# Reshaping a minibinder against a DUF7768 domain-containing protein

The starting design is an 82-residue minibinder that rests two strands and several loops against the helices and loops of its target, a DUF7768 domain-containing protein from the Patescibacteria group. No binder here was made or tested; all structures and outcomes are computed.

Target sequence: MSKIVFTAFARENFYLREYITKFVLEKNHTPLSAFMMFSYFLMDSIERQRLIEANNSLVKISDEVWVFGKISPGVAEEIALAKSLSLKVKYFSIVALNDISSEIRFEETEICENLER

Starting design: MRVLLAREEVVAVYQEGDEAVVIARRRLRKTYSIDIKDELGNTHRVHVYRYLGEIRADLINIDDAYDRRRPRSFRSVRLILE

A model of the two together, with the target as the first chain:
Amino acid sequence: MSKIVFTAFARENFYLREYITKFVLEKNHTPLSAFMMFSYFLMDSIERQRLIEANNSLVKISDEVWVFGKISPGVAEEIALAKSLSLKVKYFSIVALNDISSEIRFEETEICENLER
Amino acid sequence: MRVLLAREEVVAVYQEGDEAVVIARRRLRKTYSIDIKDELGNTHRVHVYRYLGEIRADLINIDDAYDRRRPRSFRSVRLILE
């Protein structure tokens, strides 16, 4: 059964938003991505607290939270909220196969706390 | 002040008004990650990459202390291919 999956990842990985969206779709789930929903211009033009509130609302309507790459402070807050709501949280590392292929893969892992990305 | 960077397939990254302009070669073969500072000292990350056959450029403010109510120095990013 398809689930709504909130995709949590650090701002420095913004360019991966479509890779992550594609990955979740390929797992037969519906991705919910703040970075796909809010453009760069919009994110930079709205008060930070209002964006945080909107982002939290997206987490609250999700069935699961999938975390990609390193856990930034913002991602840590999303994980904490998800756990307070008893949502399932999954962790994925970001794997670049090589520089010349530009192929990006995601591999489920126990936790991503110390990843460089 | 403009930031000029030459890095192989990314020919230049500079500011024109409130736009970050990226000039890249059509034969982009890897992802480029370039950090630039705006005039307020915020660090922005520019990525130039290929996705599904298209070359794209993205820009995002990555400064954790960034105040989103501050005037933005970049409104958009524009990609020019040569």

The binder's Thr31, His47 and Tyr49 gather around target Tyr15, while Ile60 lies against target Phe14 and Tyr40. Arg56 forms a salt bridge with target Glu18, as does Asp58 with target Arg17.

Each variant is compared with the baseline, the best design so far. Residues belong to the binder unless marked as the target's.

## Lys30→His, Asp58→Trp and Arg69→Lys

Lys30 touches target Asp99, Asp58 meets target Phe14 and Arg17, and Arg69 has no steady partner. How do these swaps affect the bound state?

It is predicted to be greatly destabilised, and no reliable pose emerges. Replacing a salt-bridging carboxylate with a bulky ring is a plausible cause, though the three effects cannot be separated.

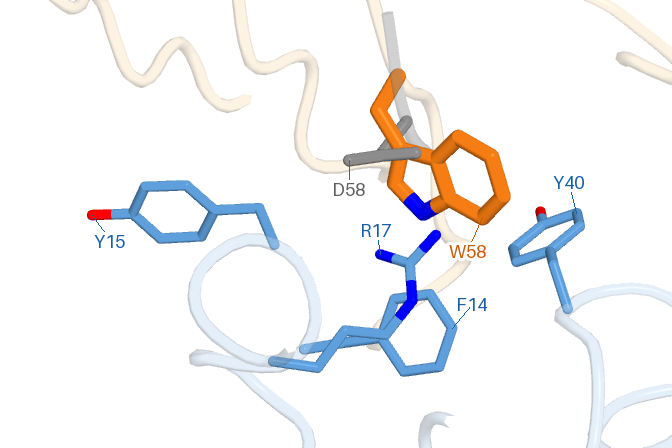
Asp58→Trp, with the old side chain in gray, the new in orange, and target Phe14, Tyr15, Arg17 and Tyr40 in blue. Dashes in these pictures mark polar contacts in a single prediction; some don't hold up in repeat predictions, and the text doesn't count them.

## Thr31→Ile

Thr31 sits in a loop against target Tyr15. Is isoleucine beneficial here?

Yes, the predicted benefit is large, and this variant becomes the baseline. Ile31 nestles among target Tyr15, Asp99, Ser101 and Ile104. Backbone hydrogen bonds now join Ile31 to target Asp99 and Arg29 to target Ser101. The larger, nonpolar side chain probably fills this pocket well enough to hold the two loops together.

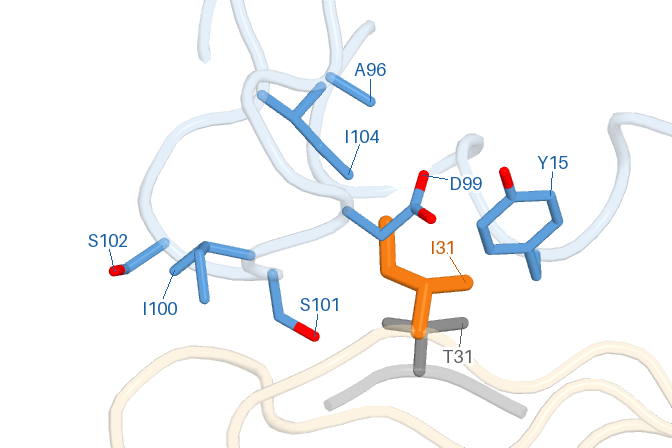
Thr31→Ile among target Tyr15, Asp99, Ser101 and Ile104.

## Tyr49→Asn, Arg70→Lys and Phe74→Ile

The strand residue Tyr49 lies against target Tyr15 and Tyr19, hydrogen-bonding to the former's backbone. Phe74 grazes target Phe41, and Arg70 makes no lasting contact. Would binding suffer with these swaps?

Yes, predicted binding suffers badly. Asn49 hydrogen-bonds to target Tyr19 but loses the ring's packing, the likeliest cost among the three. Neither Lys70 nor Ile74 holds a contact.

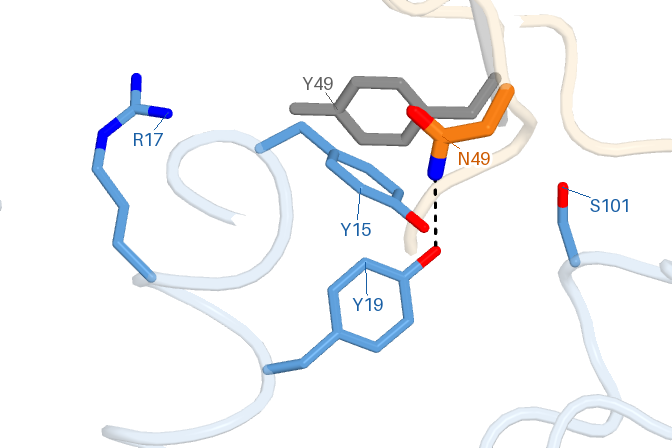
Tyr49→Asn beside target Tyr15 and Tyr19.

## Arg50→Lys

Arg50, on the same strand, makes backbone hydrogen bonds with target Tyr19 and Ser101. Is lysine positive, negative or null for affinity?

Strongly negative, by prediction. Lys50 keeps only the bond to target Tyr19, and Arg29 also lets go of target Ser101. Since the charge is unchanged, arginine's reach and hydrogen-bonding geometry probably matter.

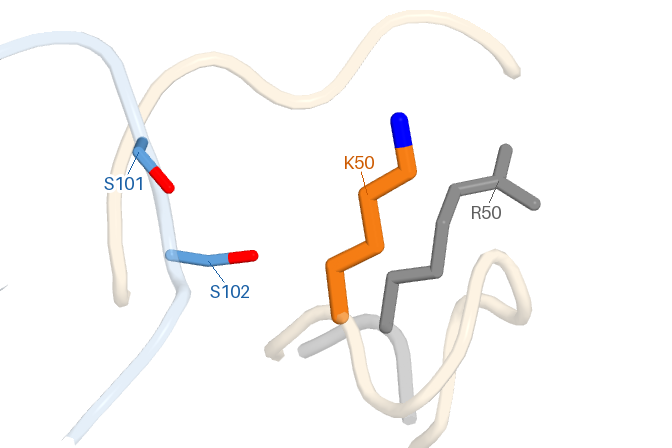
Arg50→Lys near target Ser101 and Ser102.

## Lys30→Glu

The loop residue Lys30 leans on target Asp99 and Ile100. What does reversing its charge do to the bound state?

The modelled complex is destabilised. Glu30 only brushes the target loop from Asn98 to Ser101, perhaps because target Asp99 repels it.

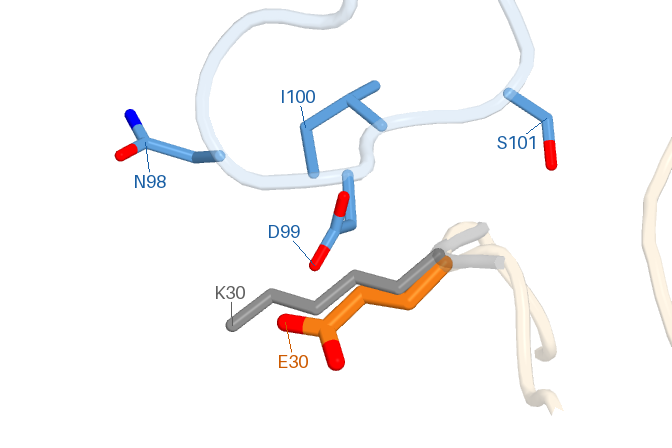
Lys30→Glu beside target Asn98, Asp99, Ile100 and Ser101.

## Ile31→Lys

Ile31 occupies the pocket lined by target Tyr15, Asp99, Ser101 and Ile104. Does lysine help engage the target?

No, it is predicted to be highly detrimental. Lys31 keeps the backbone bond to target Asp99 but packs only against target Tyr15, and Arg29 loses its bonds to target Ser101. A charged tip seems ill suited to this partly nonpolar pocket, even with an aspartate nearby.

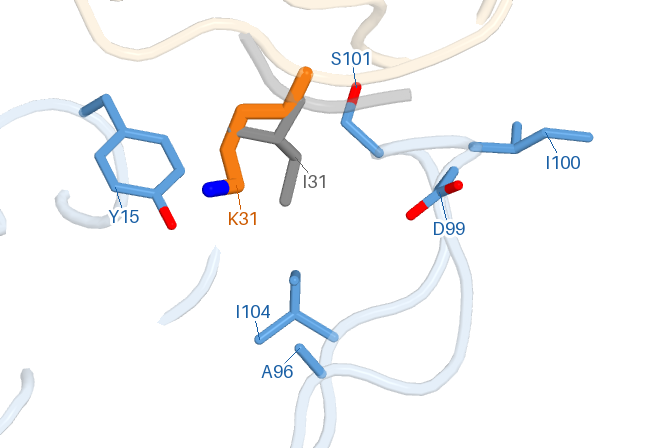
Ile31→Lys among target Tyr15, Asp99, Ser101 and Ile104.

## Ile31→Pro, Asn61→Gln and Arg70→Gln

Ile31 pairs its backbone with target Asp99, Asn61 makes backbone bonds with target Arg11 and Tyr40, and Arg70 has no regular partner. Would these swaps weaken binding?

Yes, computed binding falls sharply. The pose shifts and Pro31 loses its hold, while Gln61 keeps both bonds. Proline restricts the backbone and lacks an amide hydrogen, which may disrupt the loop pairing.

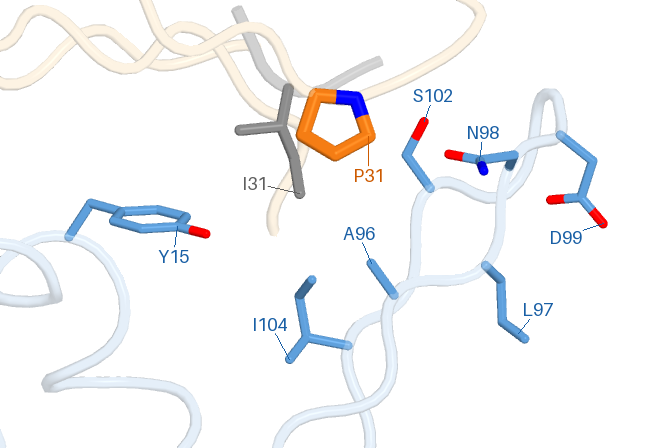
Ile31→Pro near target Tyr15, Asp99 and Ile104.

## Ile31→His, Asn61→Asp and Tyr66→Trp

Ile31 fills its pocket, Asn61 bonds to target Arg11 and Tyr40, and Tyr66 rests on target Arg48. How does this combination rate for affinity?

The prediction is strongly negative. His31 touches only target Tyr15, and Asp61 loses the bond to target Arg11. Trp66 adds contacts with target Pro73 and Gly74, apparently too little to make up for those losses.

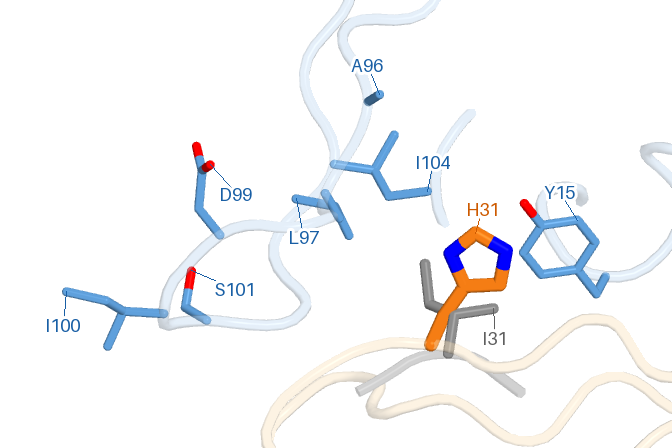
Ile31→His among target Tyr15, Asp99, Ser101 and Ile104.

## Tyr51→Phe

Tyr51 reaches from its strand to target Glu18 and Tyr19 on a helix, hydrogen-bonding to the glutamate's backbone. How does removing its hydroxyl affect the bound state?

The modelled complex is stabilised, making this the new baseline. Phe51 keeps the packing without the hydrogen bond. That bond may not have repaid the cost of stripping water from the hydroxyl.

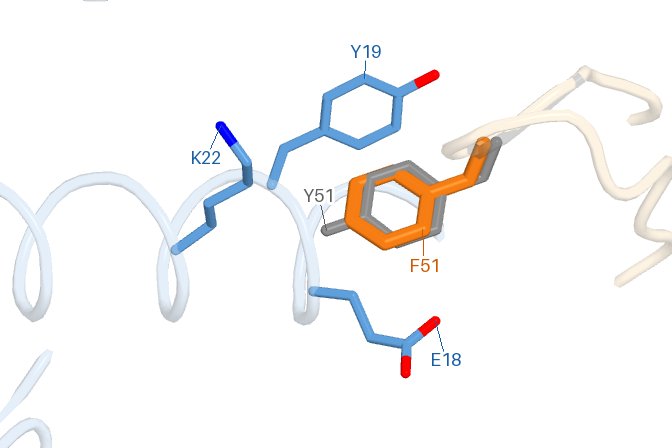
Tyr51→Phe beside target Glu18, Tyr19 and Lys22.

## Phe51→Leu, Asn61→Leu and Ala65→Lys

Phe51 covers target Glu18 and Tyr19. Backbone bonds link Asn61 to target Arg11 and Tyr40, and Ala65 to target Arg48. Are these swaps beneficial?

No, they are expected to be very detrimental. Both leucines retain the old contacts, but Lys65 loses target Arg48, and Ile31 parts from target Asp99 and Ile100. Loosening at both loops may explain the result, with no single swap clearly responsible.

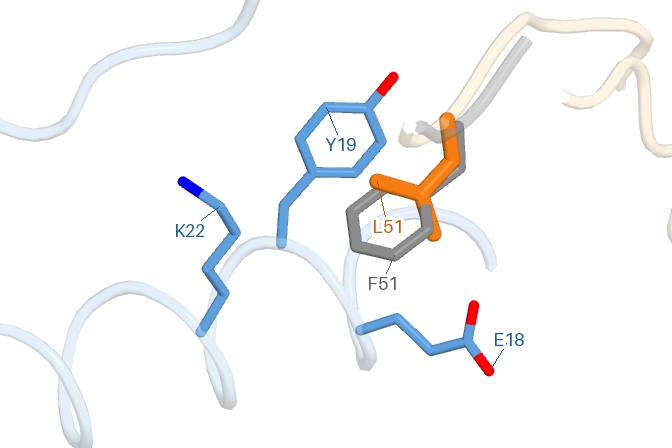
Phe51→Leu beside target Glu18, Tyr19 and Lys22.

## Phe51→Trp

Phe51 presents a single ring to target Glu18 and Tyr19. Would binding suffer with tryptophan's double ring?

Yes, the predicted loss is large. Trp51 adds a hydrogen bond to target Glu18 and reaches target Lys22, yet the backbone bonds from Arg29 and Ile31 disappear. The extra bulk may lever the binder away from the target loop.

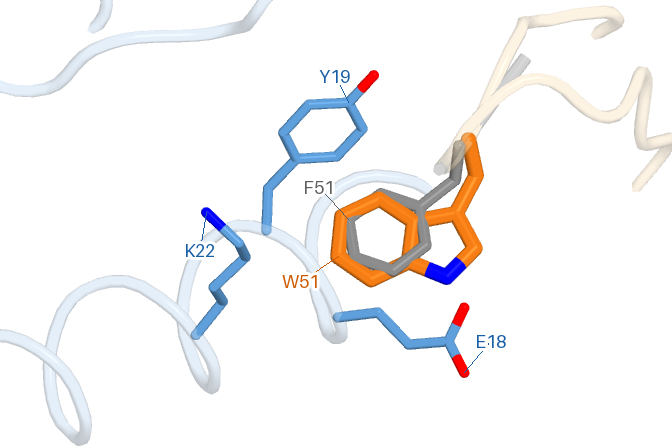
Phe51→Trp beside target Glu18, Tyr19 and Lys22.

## Glu8→Gly, Ile60→Val and Arg70→Pro

The strand residue Ile60 contacts target Arg11, Glu12, Phe14 and Tyr40. Glu8 and Arg70, in loops, have no steady partners. Is this set positive, negative or null for affinity?

Positive, by prediction, and all three swaps join the baseline. Val60 gives up only target Glu12, while Phe74 settles against target Phe41. Gly8 and Pro70 stay off the interface. A closer fit or altered loop shapes could help, but no one swap can take the credit.

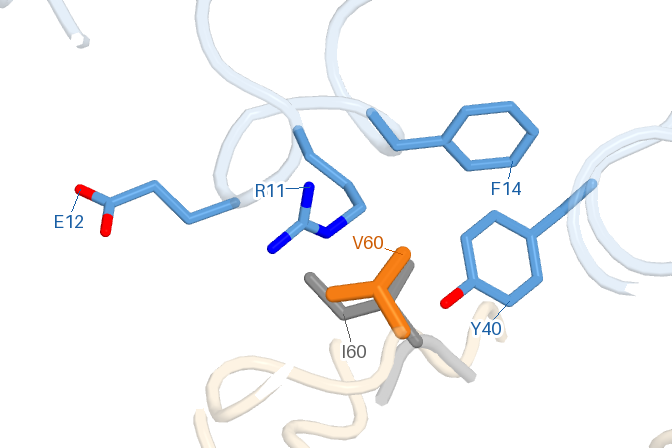
Ile60→Val among target Arg11, Glu12, Phe14 and Tyr40.

## Ile31→Val

Ile31 now touches target Tyr15, Asp99, Ile100, Ser101 and Ile104. What does trimming one carbon do to the bound state?

It is computed to be less stable. Val31 reaches only target Tyr15 and Ile104, and Arg29 switches its backbone pairing from target Ser101 to target Asp99. Length appears to matter here as well as nonpolar character.

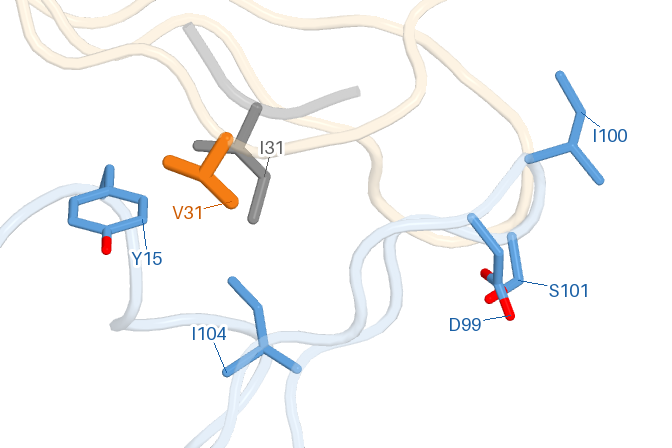
Ile31→Val among target Tyr15, Asp99, Ile100, Ser101 and Ile104.

## Arg29→Ile, Arg45→Leu and Tyr49→Lys

Arg29 bonds to target Ser101, Arg45 forms a salt bridge with target Glu12, and Tyr49 lies against target Tyr15 and Tyr19. Do these swaps aid engagement?

No, the predicted harm is severe, leaving no dependable pose to inspect. Removing both a salt bridge and an aromatic ring may be too much for the interface.

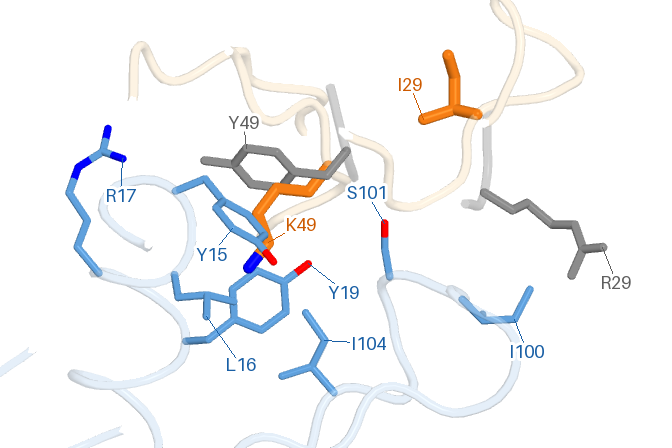
Tyr49→Lys and Arg29→Ile, laid onto the baseline's pose near target Tyr15, Tyr19 and Ser101.

## Phe51→Leu, Tyr66→Asn and Ser76→Leu

Phe51 rests on target Glu18 and Tyr19, while Tyr66 now spans target Ile52, Pro73, Gly74 and Glu77. Ser76 skims target Phe41. Would these swaps hurt binding?

Yes, modelled binding is far weaker, and the binder's placement is uncertain. Losing two aromatic surfaces is a reasonable explanation, though neither loss is examined alone.

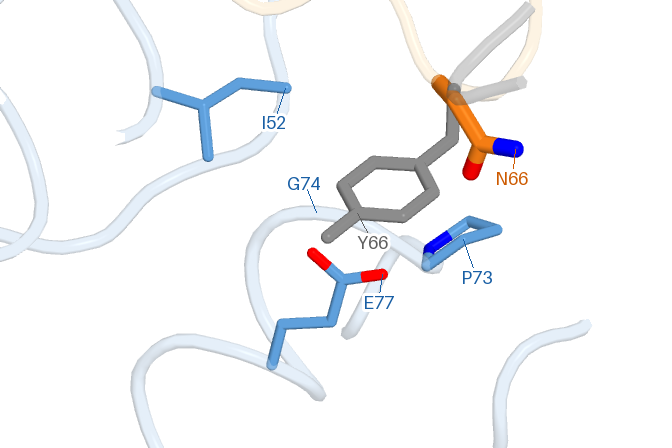
Tyr66→Asn near target Ile52, Pro73, Gly74 and Glu77.

## Asp58→Tyr

From its strand, Asp58 touches target Phe14 and Tyr15 and pairs its charge with target Arg17. How does tyrosine rate for affinity?

Negative, according to the prediction. Tyr58 touches all three and hydrogen-bonds to target Arg17, but Val60 loses target Arg11 and Phe14. A neutral hydrogen bond is probably a poor substitute for this salt bridge.

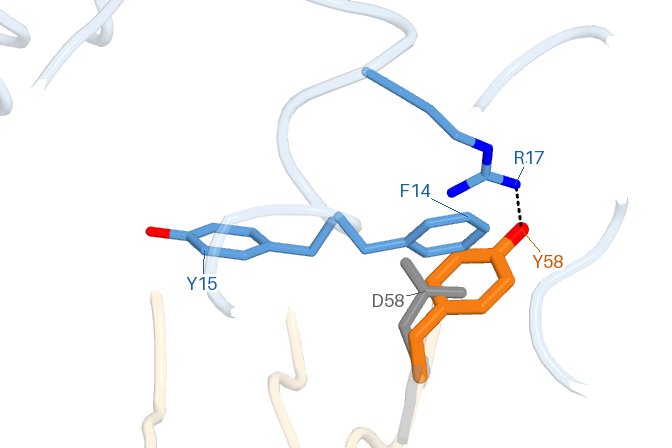
Asp58→Tyr beside target Phe14, Tyr15 and Arg17.

## Ser76→Thr

The strand residue Ser76 only grazes target Phe41. How does an added methyl group affect the bound state?

The predicted complex is destabilised. Thr76 makes the same faint contact, which explains little, although Arg72 and Val77 both lose their hold on target Phe41.

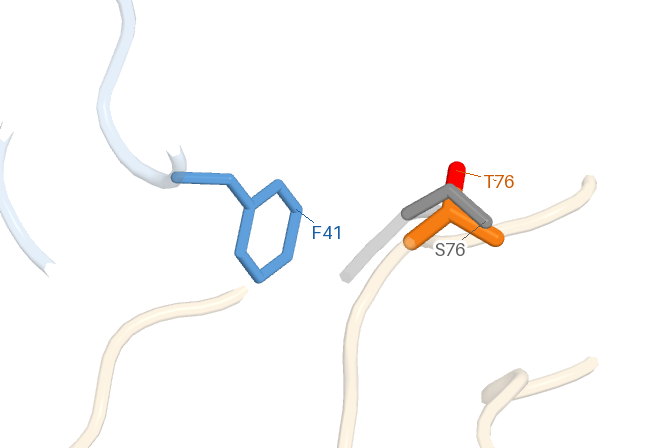
Ser76→Thr near target Phe41.

## The final design and what the target wants

The best design carries Glu8→Gly, Thr31→Ile, Tyr51→Phe, Ile60→Val and Arg70→Pro. It is predicted to bind far better than the start, with a confidently modelled interface.

Final design: MRVLLARGEVVAVYQEGDEAVVIARRRLRKIYSIDIKDELGNTHRVHVYRFLGEIRADLVNIDDAYDRRPPRSFRSVRLILE

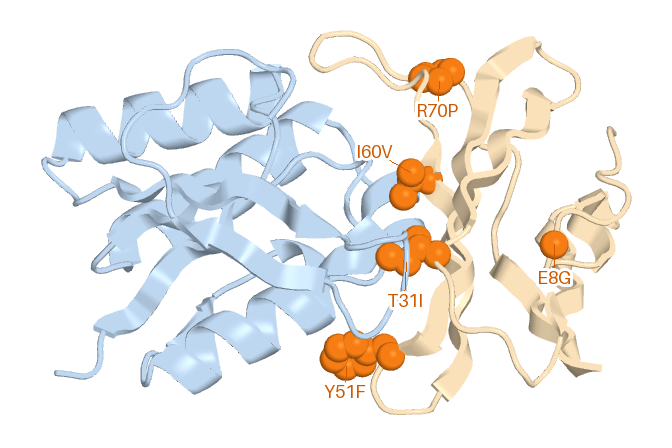
The final complex, with the target in pale blue, the binder in pale orange and the changed side chains as orange spheres.

The predictions favor isoleucine at binder position 31, filling the pocket by target Tyr15 and Ile104 while its loop pairs with the backbone of target Asp99 and Ser101. Lys30 and Arg50 appear to support that pairing. Along the target helix, they favor tyrosine at binder position 49, phenylalanine at 51, and aspartate at 58 opposite target Arg17. Valine at 60 suits target Phe14 and Tyr40, though its benefit appears only in combination.

They argue against lysine or a shorter side chain at binder position 31, glutamate at 30, lysine at 50, tryptophan at 51, an aromatic ring at 58 and threonine at 76. Above all, they discourage gaining local contacts at the expense of the pairing between the two loops.